Engineer: A tyrosine in a target loop lies where heavy- and light-chain residues of this antibody Fv meet. The target is the molybdopterin synthase sulfur carrier subunit from a Gemmatimonadota bacterium.

Target: MTGTVRSVHLGVDSFGDRPSDPHLRGASVSVQALFFASYRDLLGTSKLDVELPDGATVADLVRELRGRGAPFTSLPKEPAIAVNRTYALHDETLRSGDEVAFIPPVAGG

Starting Fv: VH: EVKLQQSGAELARPGTSVKLSCKASGYTFTSYEIQWIKQRPGQGLEWIGAVDPENDLMRFSQKFKGKATLTADKSSSTAYMQLSSLSSEDSAVYFCARGRKFTFDGEGYGMDYWGQGTSVTVSA VL: DIVMTQSQKFMSTSIGDRVSITCKASQNIGNNLAWYQQKPGQSPKLLIYSASNRHTGVPDRFIGSESGTDFTLTISNMQSEDLADYFCQQQSGLEEAFGAGTKLELK

This is the structural model for those sequences.
């Protein structure tokens, strides 16, 4: 109701150009992807905030990142993942505020 | 000589918390997981979870998520388990044990060294 | 969740007998199974890992084997010091689990 867009005032299009799916009304989740060791070096960042549809899983996050193109296509399709410092399977549902760590393979001993 | 030395017996009231310790020696602490196991009197073994001391990543049995919190202190080579919201169901002996680090593609190698166990008694 | 079933809680045996303790996994776990021995008042001791490999110092009479999801610990010449509780454990995936245990007793 009170969601009238304030960014329609003038030619500032970047505020109104957020990717949104009108079929996902209401809810989304915001998570922080964390990249360690070789993943941090490969991607050039240690963290990234990501918006996902409500109900999104770890698998959806991985697909979203890989879909951004290089260098993210260097991430495996099924990397080892921890959510809030606890290892998680790819079908685990994410919640806003989750920290999702991408754990690179351990160099064998 | 690998050794896991656990803290002493605990007496606790329902609704409180206890923190158990497991001090490791004789090996590189950050190269192995510390695993935690519950055994109620006269009953079998229940796997609680594990912590990797190198990166503080955890794994849990679903039954113990929210009940147990696992931590490790590299500087003292000591792992800890905190049990919260204690009830009579939590009265047991708790073991720590050493295991190889988890990987999704890895094979199991068992838990080759065990602590002596810590008895926790929860009574009104 | 992977359930490990040790269908016999107690087994009666005699010194010198061949004894087989069974453990069944509810799904394929490969060879990711360990066996432990526990005597009263003691911590468990690792006997077998990866279904069939004896841990260092475990006598040759302890033999681990597998067929599909059925796992067996065999004691080929039961000794008095082998009277104990025996637990299987699966180590496949994020969660691990023990069987309920089998206690060996003298007839």
């Amino acid at each position: 109701m009170t969601g009238t867009v304030r960014s329609v005032h003038l030619g500032v299009d970047s505020f109104g150009d957020r990717p949104s799916d009108p079929h996902l009304r209401g809810a989304s989740v915001s998570v922080q992807a964390l990249f360690f060791a070789s993943y941090r070096d490969l991607l050039g960042t240690s963290k990234l905030d990501v918006e996902l549809p409500d109900g999104a899983t770890v698998a959806d996050l991985v697909r979203e990142l890989r879909g951004r193109g290089a260098p993210f296509t260097s991430l495996p399709k099924e990397p080892a993942i921890a959510v809030n410092r606890t290892y998680a399977l790819h079908d685990e549902t994410l919640r806003s505020g989750d920290e999702v760590a991408f754990i690179p393979p351990v160099a064998g001993g | 000589e690998v050794k896991l030395q656990q803290s002493g017996a605990e007496l606790a009231r329902p609704g409180t918390s206890v923190k158990l310790s497991c001090k490791a020696s004789g090996y590189t602490f950050t190269s192995y997981e510390i695993q935690w196991i519950k055994q109620r009197p006269g009953q079998g073994l229940e796997w609680i979870g594990a912590v990797d001391p190198e990166n503080d990543l955890m794994r849990f049995s679903q039954k113990f998520k929210g009940k147990a919190t696992l931590t490790a202190d590299k500087s003292s080579s000591t792992a800890y388990m905190q049990l919260s919201s204690l009830s009579s169901e939590d009265s047991a002996v708790y073991f720590c044990a050493r295991g190889r680090k988890f990987t999704f593609d890895g094979e199991g190698y068992g838990m080759d060294y065990w602590g002596q166990g810590t008895s926790v008694t929860v009574s009104a | 969740d992977i359930v490990m079933t040790q269908s016999q809680k107690f087994m009666s045996t005699s010194i010198g007998d061949r004894v087989s303790i069974t453990c069944k996994a509810s799904q394929n776990i490969g060879n990711n199974l360990a066996w432990y021995q526990q005597k009263p008042g003691q911590s468990p001791k690792l006997l077998i890992y990866s279904a069939s490999n004896r841990h260092t110092g475990v006598p040759d009479r302890f033999i681990g084997s597998e067929s599909g999801t059925d796992f067996t610990l065999t004691i080929s010449n039961m000794q008095s010091e082998d009277l104990a509780d025996y637990f299987c454990q699966q180590q496949s995936g994020l969660e691990e689990a023990f069987g309920a245990g089998t206690k060996l007793e003298l007839k």

What touches that tyrosine?

Analyst: All structures and outcomes here are computed, and none comes from an assay. Numbering is sequential along each chain, with H: and L: marking heavy and light chains and no prefix for the target. The tyrosine is Y87, flanked by H:L57, H:R59, H:F102, H:F104 and L:L94, while the H:M58 backbone hydrogen-bonds to the backbones of R85 and Y87.

Engineer: H:L57 also rests against R85 and I103. Suppose H:L57F, H:R59K and H:F102Y change these neighbours of Y87 together. Is the predicted binding poorer?

Analyst: Yes, far poorer, so the start remains the baseline. No reliable pose emerges. The changes may disrupt the fit around Y87, but their effects can't be separated.

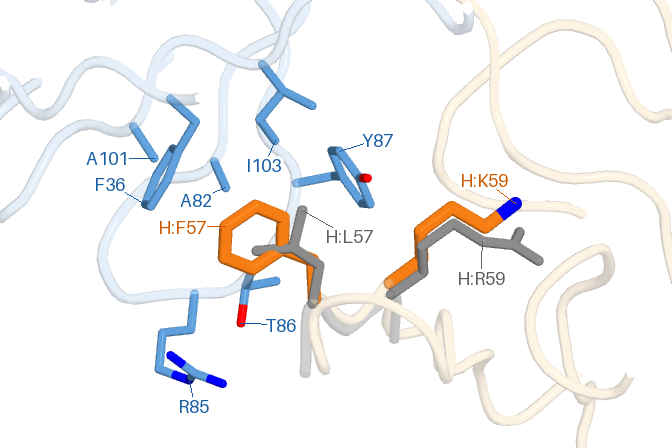
H:L57F and H:R59K near R85, Y87 and I103, with old side chains gray, new ones orange and target residues blue. Here and below, any dashes link polar atoms that lie close in one sampled model; only those that persist from model to model count as bonds in the text.

Engineer: L:L94 touches Y87, A88 and L89, while H:T103 and L:E95 have no lasting contact. Can a mutant with H:T103V, L:L94I and L:E95R out-bind the baseline?

Analyst: It is predicted to, and it becomes the baseline. H:V103 meets G109, L:I94 keeps the leucine's partners, and L:R95 grazes L89. Elsewhere, H:N55 gains a backbone hydrogen bond to R85 and H:K65 a salt bridge with E92. These added contacts may explain the gain, which belongs to the mutations jointly.

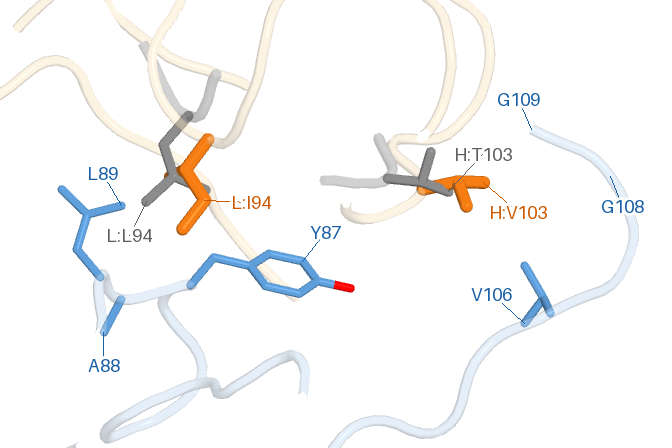
L:L94I and H:T103V with Y87, A88, L89 and G109.

Engineer: Evaluate H:F102Y, at the ring against Y87, with H:G106R, where glycine just brushes G109. Better, worse or equivalent?

Analyst: A worse binder, by prediction. H:Y102 still meets Y87, but H:R106 finds no stable partner. The pose moves, adding contacts with A82, Y87 and V106 while losing the E92 salt bridge and H:F104's contact with A80. The added hydroxyl or the loss of glycine's flexibility could be responsible.

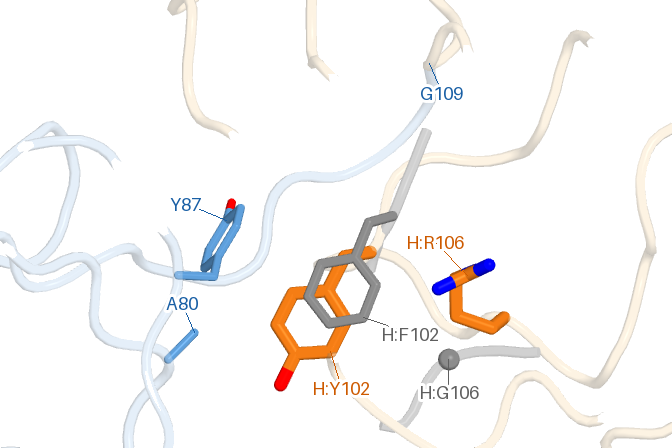
H:F102Y and H:G106R with A80, Y87 and G109.

Engineer: H:L57 sits against R85, Y87 and I103, and H:V103 against G109. Would H:L57P with H:V103K strengthen the grip?

Analyst: No, the modelled grip is much weaker, and the binder has no dependable placement. Proline may distort the backbone beside H:M58's hydrogen bonds, and lysine puts a charge where valine made a nonpolar contact.

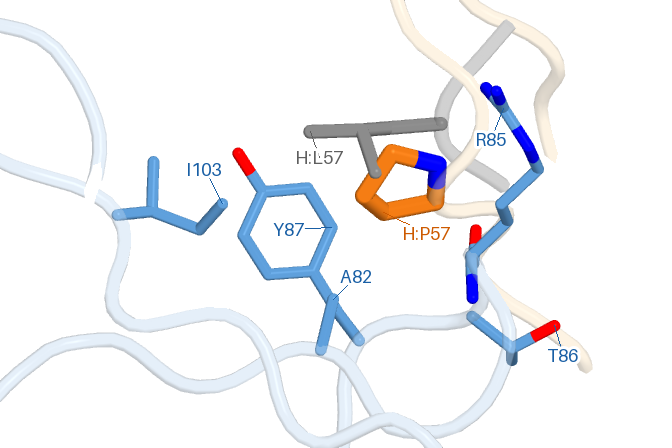
H:L57P laid onto the baseline's pose, near R85, Y87 and I103.

Engineer: Take H:L57W at that same leucine, plus L:R95Q, where arginine skims L89. Is this mutant predicted to bind more strongly?

Analyst: No, far more weakly. Tryptophan keeps the leucine's partners and glutamine still skims L89, so the contacts don't explain it. The bulky ring may fit poorly, though the lost charge could also matter.

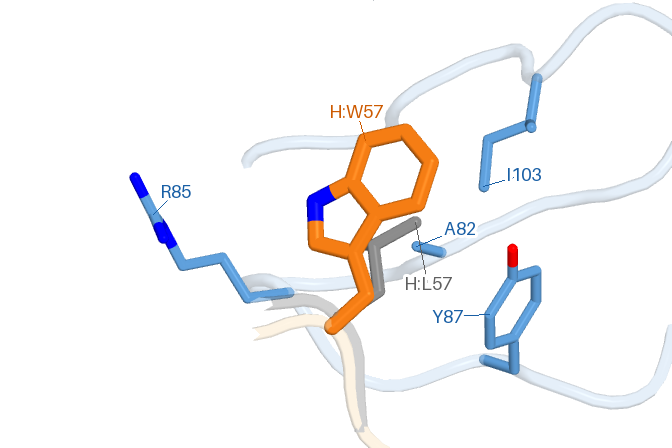
H:L57W among A82, R85, Y87 and I103.

Engineer: H:F104 leans on A80, and H:D105 has no regular partner. True or false: H:F104A with H:D105I boosts predicted affinity.

Analyst: True, and both join the baseline. H:A104 only brushes V106 and G108, but H:I105 lies against P105 and V106 and forms a backbone hydrogen bond with V106. The pose shifts, bringing H:V103 onto Y87 and I103, and H:L57 onto A82. Together, the mutations seem to let CDR-H3 settle along the target's largely nonpolar tail.

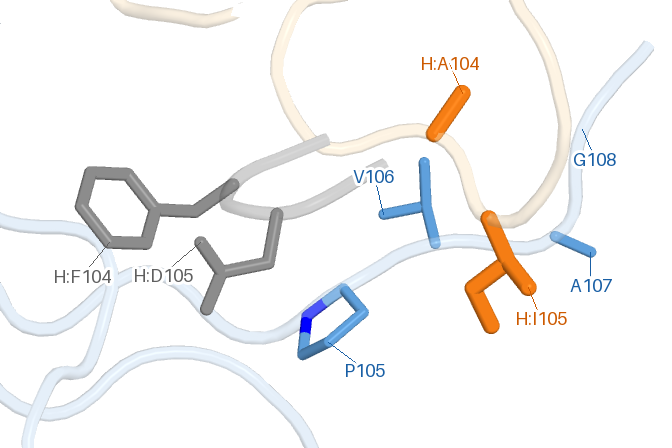
H:D105I and H:F104A beside P105 to G108, with the old binder laid onto the new pose.

Engineer: Suppose H:A104L replaces the alanine near V106 and G108, and L:I94M the isoleucine on Y87, A88 and L89. Do we expect a poorer binder?

Analyst: Yes, a poorer one, although H:L104 now presses on V106, H:I105 reaches A107, and L:M94 keeps the same partners. More contact doesn't ensure a better prediction. Methionine's flexibility is one possible cost.

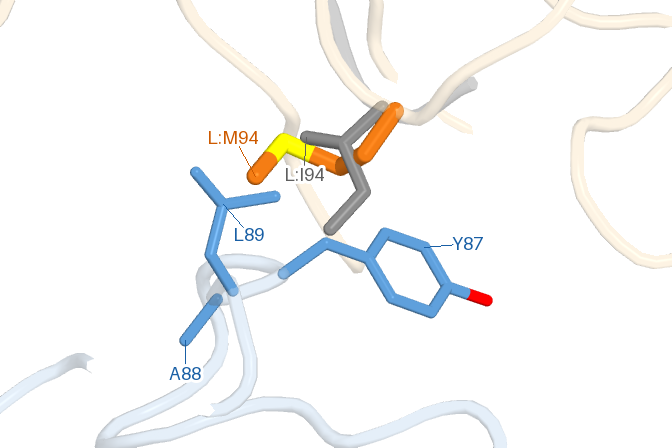
L:I94M against Y87, A88 and L89.

Engineer: H:I105 touches P105 and V106, and L:I94 spans Y87 to L89. Can H:I105E with L:I94L beat the baseline?

Analyst: No, the prediction is a tie, and the baseline stays. Leucine covers the same patch. Glutamate stops packing against V106 but keeps P105 and the backbone hydrogen bond, suggesting that backbone placement matters more here than a hydrophobic side chain.

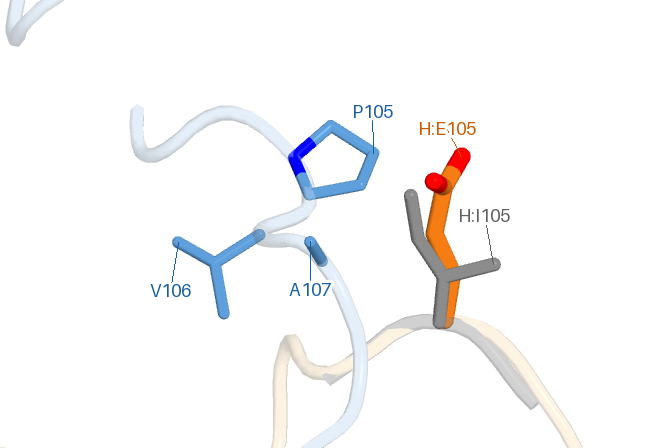
H:I105E beside P105, V106 and A107.

Engineer: H:D56 is only just in reach of R85, and H:R59 lies along Y87. How do H:D56Q and H:R59V compare?

Analyst: They make a far worse binder in the model. Both residues keep their partners, leaving the cause unclear. Short, branched valine may cover the tyrosine less well than arginine's long side chain and flat tip.

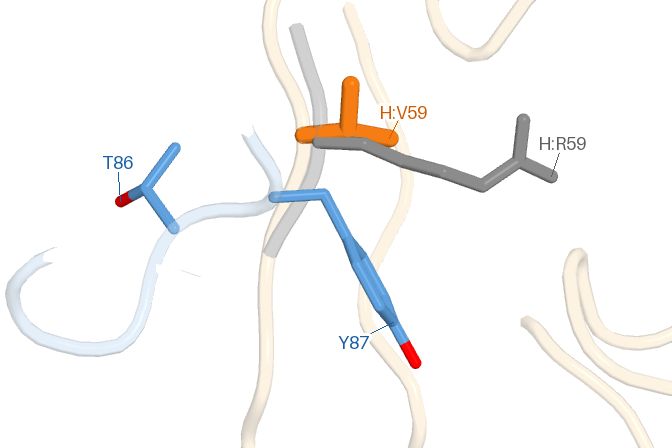
H:R59V beside T86 and Y87.

Engineer: H:R100 grazes G108, H:A104 grazes V106 and G108, and L:I94 rests on Y87 to L89. Would H:R100K, H:A104V and L:I94F tighten the grip?

Analyst: No, they are predicted to weaken it. Lysine has no lasting contact, valine only skims V106 to G108, and phenylalanine keeps the same patch. H:I105 gains a backbone hydrogen bond with G108, but H:L57 loses A82 and H:V103 its packing on V106. Those losses may outweigh the gain.

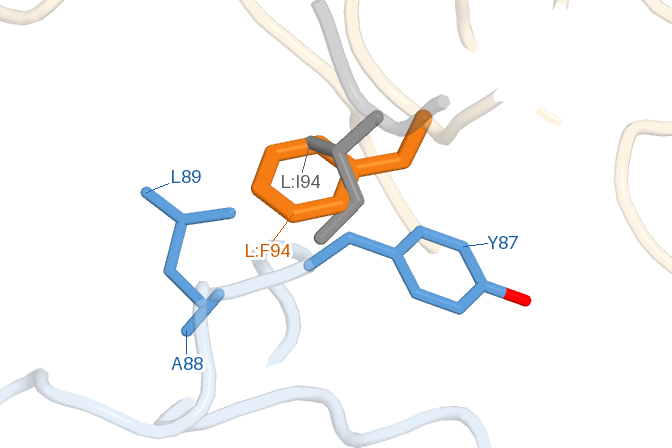
L:I94F against Y87, A88 and L89.

Engineer: H:M58 pairs with R85 and Y87 through its backbone. Is H:M58T, with L:I94L on the Y87 to L89 patch, predicted to bind more strongly?

Analyst: No, it appears comparable, so neither is kept. Threonine preserves the pairing and adds a hydrogen bond to T86, while leucine retains the patch. Backbone bonds plausibly leave some freedom in the side chain.

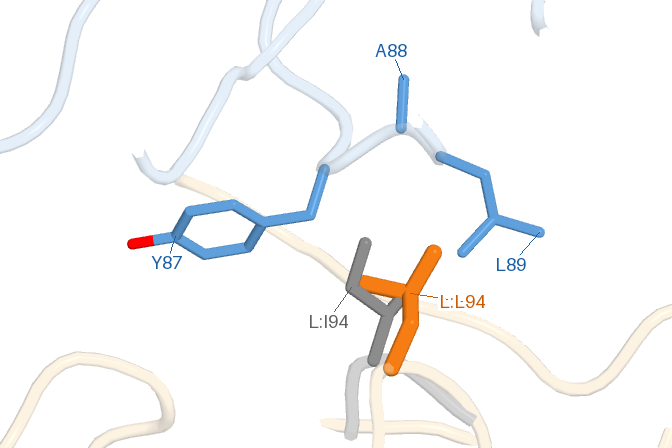
L:I94L against Y87, A88 and L89.

Engineer: H:L57 touches A82, R85, Y87 and I103, H:M58 supplies that pairing, and H:I105 holds P105 and V106. True or false: H:L57W, H:M58Q and H:I105Q raise affinity.

Analyst: False; computed affinity falls sharply. Tryptophan additionally reaches F36 and H:Q58 keeps the pairing, but H:Q105 leaves the tail and merely brushes E78. Losing that anchor probably hurts, and tryptophan may again be too bulky.

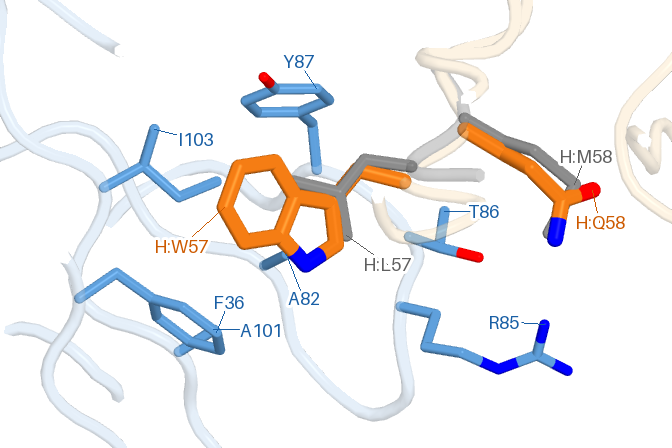
H:L57W and H:M58Q near F36, A82, R85, Y87 and I103.

Engineer: H:V103 touches Y87, I103 and V106, with a backbone bond to V106, and H:A104 brushes V106 and G108. Suppose we have H:V103P and H:A104W. Is binding poorer?

Analyst: No, it is modelled as about the same, and the baseline stands. Proline contacts A80, I103 and P105 and keeps the bond, while tryptophan covers V106 and G108. Gains, including backbone bonds from H:F102 to Y87 and H:I105 to G108, seem to offset the loss of H:N55's bond to R85 and H:I105's packing on V106.

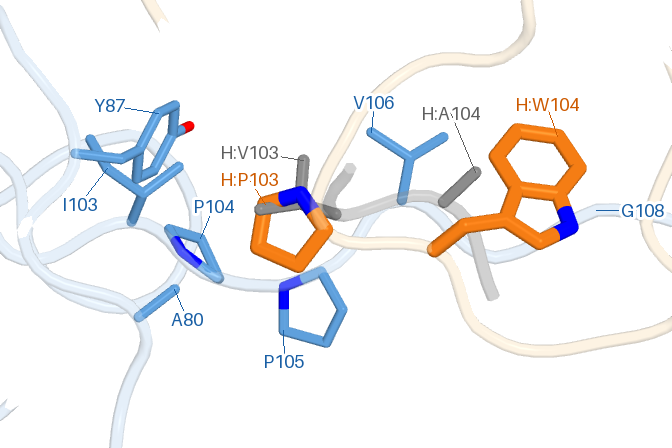
H:V103P and H:A104W with A80, Y87, I103, P105, V106 and G108.

Engineer: Can H:M58H, at the backbone pairing with R85 and Y87, and H:F102L, at the ring on Y87, outdo the baseline?

Analyst: No, they tie in the prediction and are set aside. Histidine keeps the pairing and adds a hydrogen bond to R85's backbone. H:N55 gains F36 as H:L57 loses A82. Leucine still meets Y87, so an aromatic ring seems dispensable there.

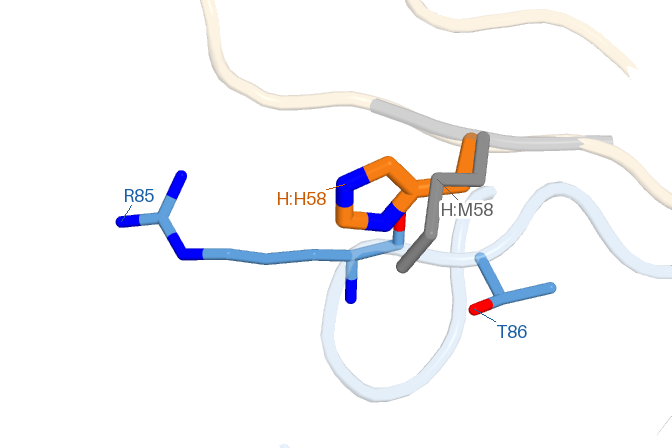
H:M58H beside R85 and T86.

Engineer: With H:F102 on Y87 and H:I105 on P105 and V106, how do you rate H:F102W plus H:I105T?

Analyst: Predicted binding is much worse. Tryptophan touches A80 as well as Y87, but threonine has no stable contact. H:V103 comes off Y87 and I103, and H:L57 off A82. The larger ring may displace the loop, or threonine may fail to anchor it.

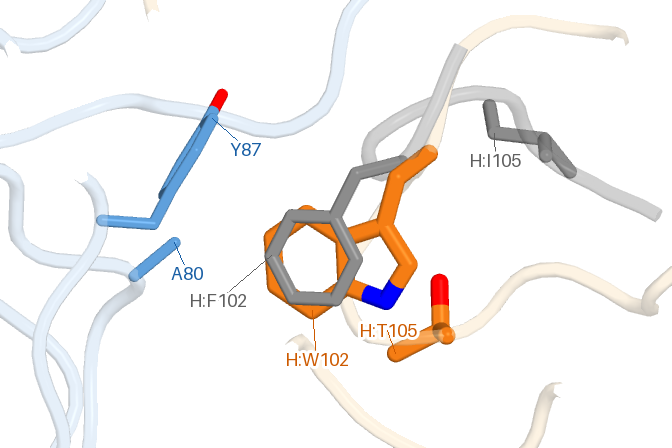
H:I105T and H:F102W with A80 and Y87, the old binder laid onto the new pose.

Engineer: H:D56 skims R85, H:L57 touches A82, R85, Y87 and I103, and H:F102 meets Y87. Would H:D56N, H:L57I and H:F102L strengthen the hold?

Analyst: No, expected binding stays roughly level, so the baseline is unchanged. Each keeps its partners, while H:Y32 gains G109 and H:F60 loses T86. Isoleucine's similar size probably suits the site, and the charge at H:56 looks unnecessary.

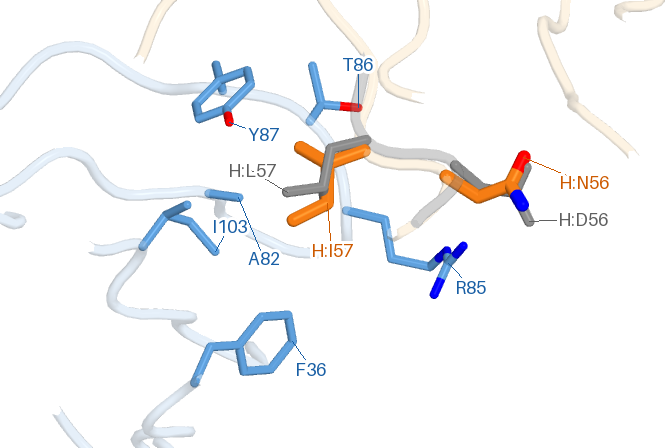
H:L57I and H:D56N near A82, R85, Y87 and I103.

Engineer: Which design comes out best overall?

Analyst: The one carrying H:T103V, H:F104A, H:D105I, L:L94I and L:E95R. It is predicted to bind far better than the start, with a confidently modelled interface.

Final Fv: VH: EVKLQQSGAELARPGTSVKLSCKASGYTFTSYEIQWIKQRPGQGLEWIGAVDPENDLMRFSQKFKGKATLTADKSSSTAYMQLSSLSSEDSAVYFCARGRKFVAIGEGYGMDYWGQGTSVTVSA VL: DIVMTQSQKFMSTSIGDRVSITCKASQNIGNNLAWYQQKPGQSPKLLIYSASNRHTGVPDRFIGSESGTDFTLTISNMQSEDLADYFCQQQSGIREAFGAGTKLELK

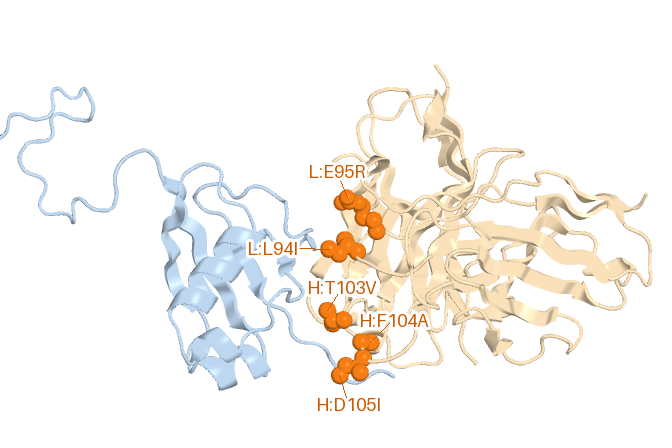
The final complex, with the target pale blue, the binder pale orange and side chains that differ from the start as orange spheres.

Engineer: What does this target want from a binder?

Analyst: The predictions favor medium-sized nonpolar side chains around Y87: leucine or isoleucine at H:57 and L:94, and phenylalanine or leucine at H:102, with arginine retained at H:59. They also favor backbone hydrogen bonds, from H:58 to R85 and Y87 and from H:103 and H:105 to V106. H:58 accepts methionine, threonine or histidine. Valine, alanine and isoleucine suit H:103 to H:105, though proline with tryptophan at the first two, or glutamate at the third, does about as well.

They disfavor aromatics or proline at H:57, tyrosine or tryptophan at H:102, methionine or phenylalanine at L:94, and changes that pull H:105 off the tail. Each of these comes with other mutations, so the warnings are inferences from combinations.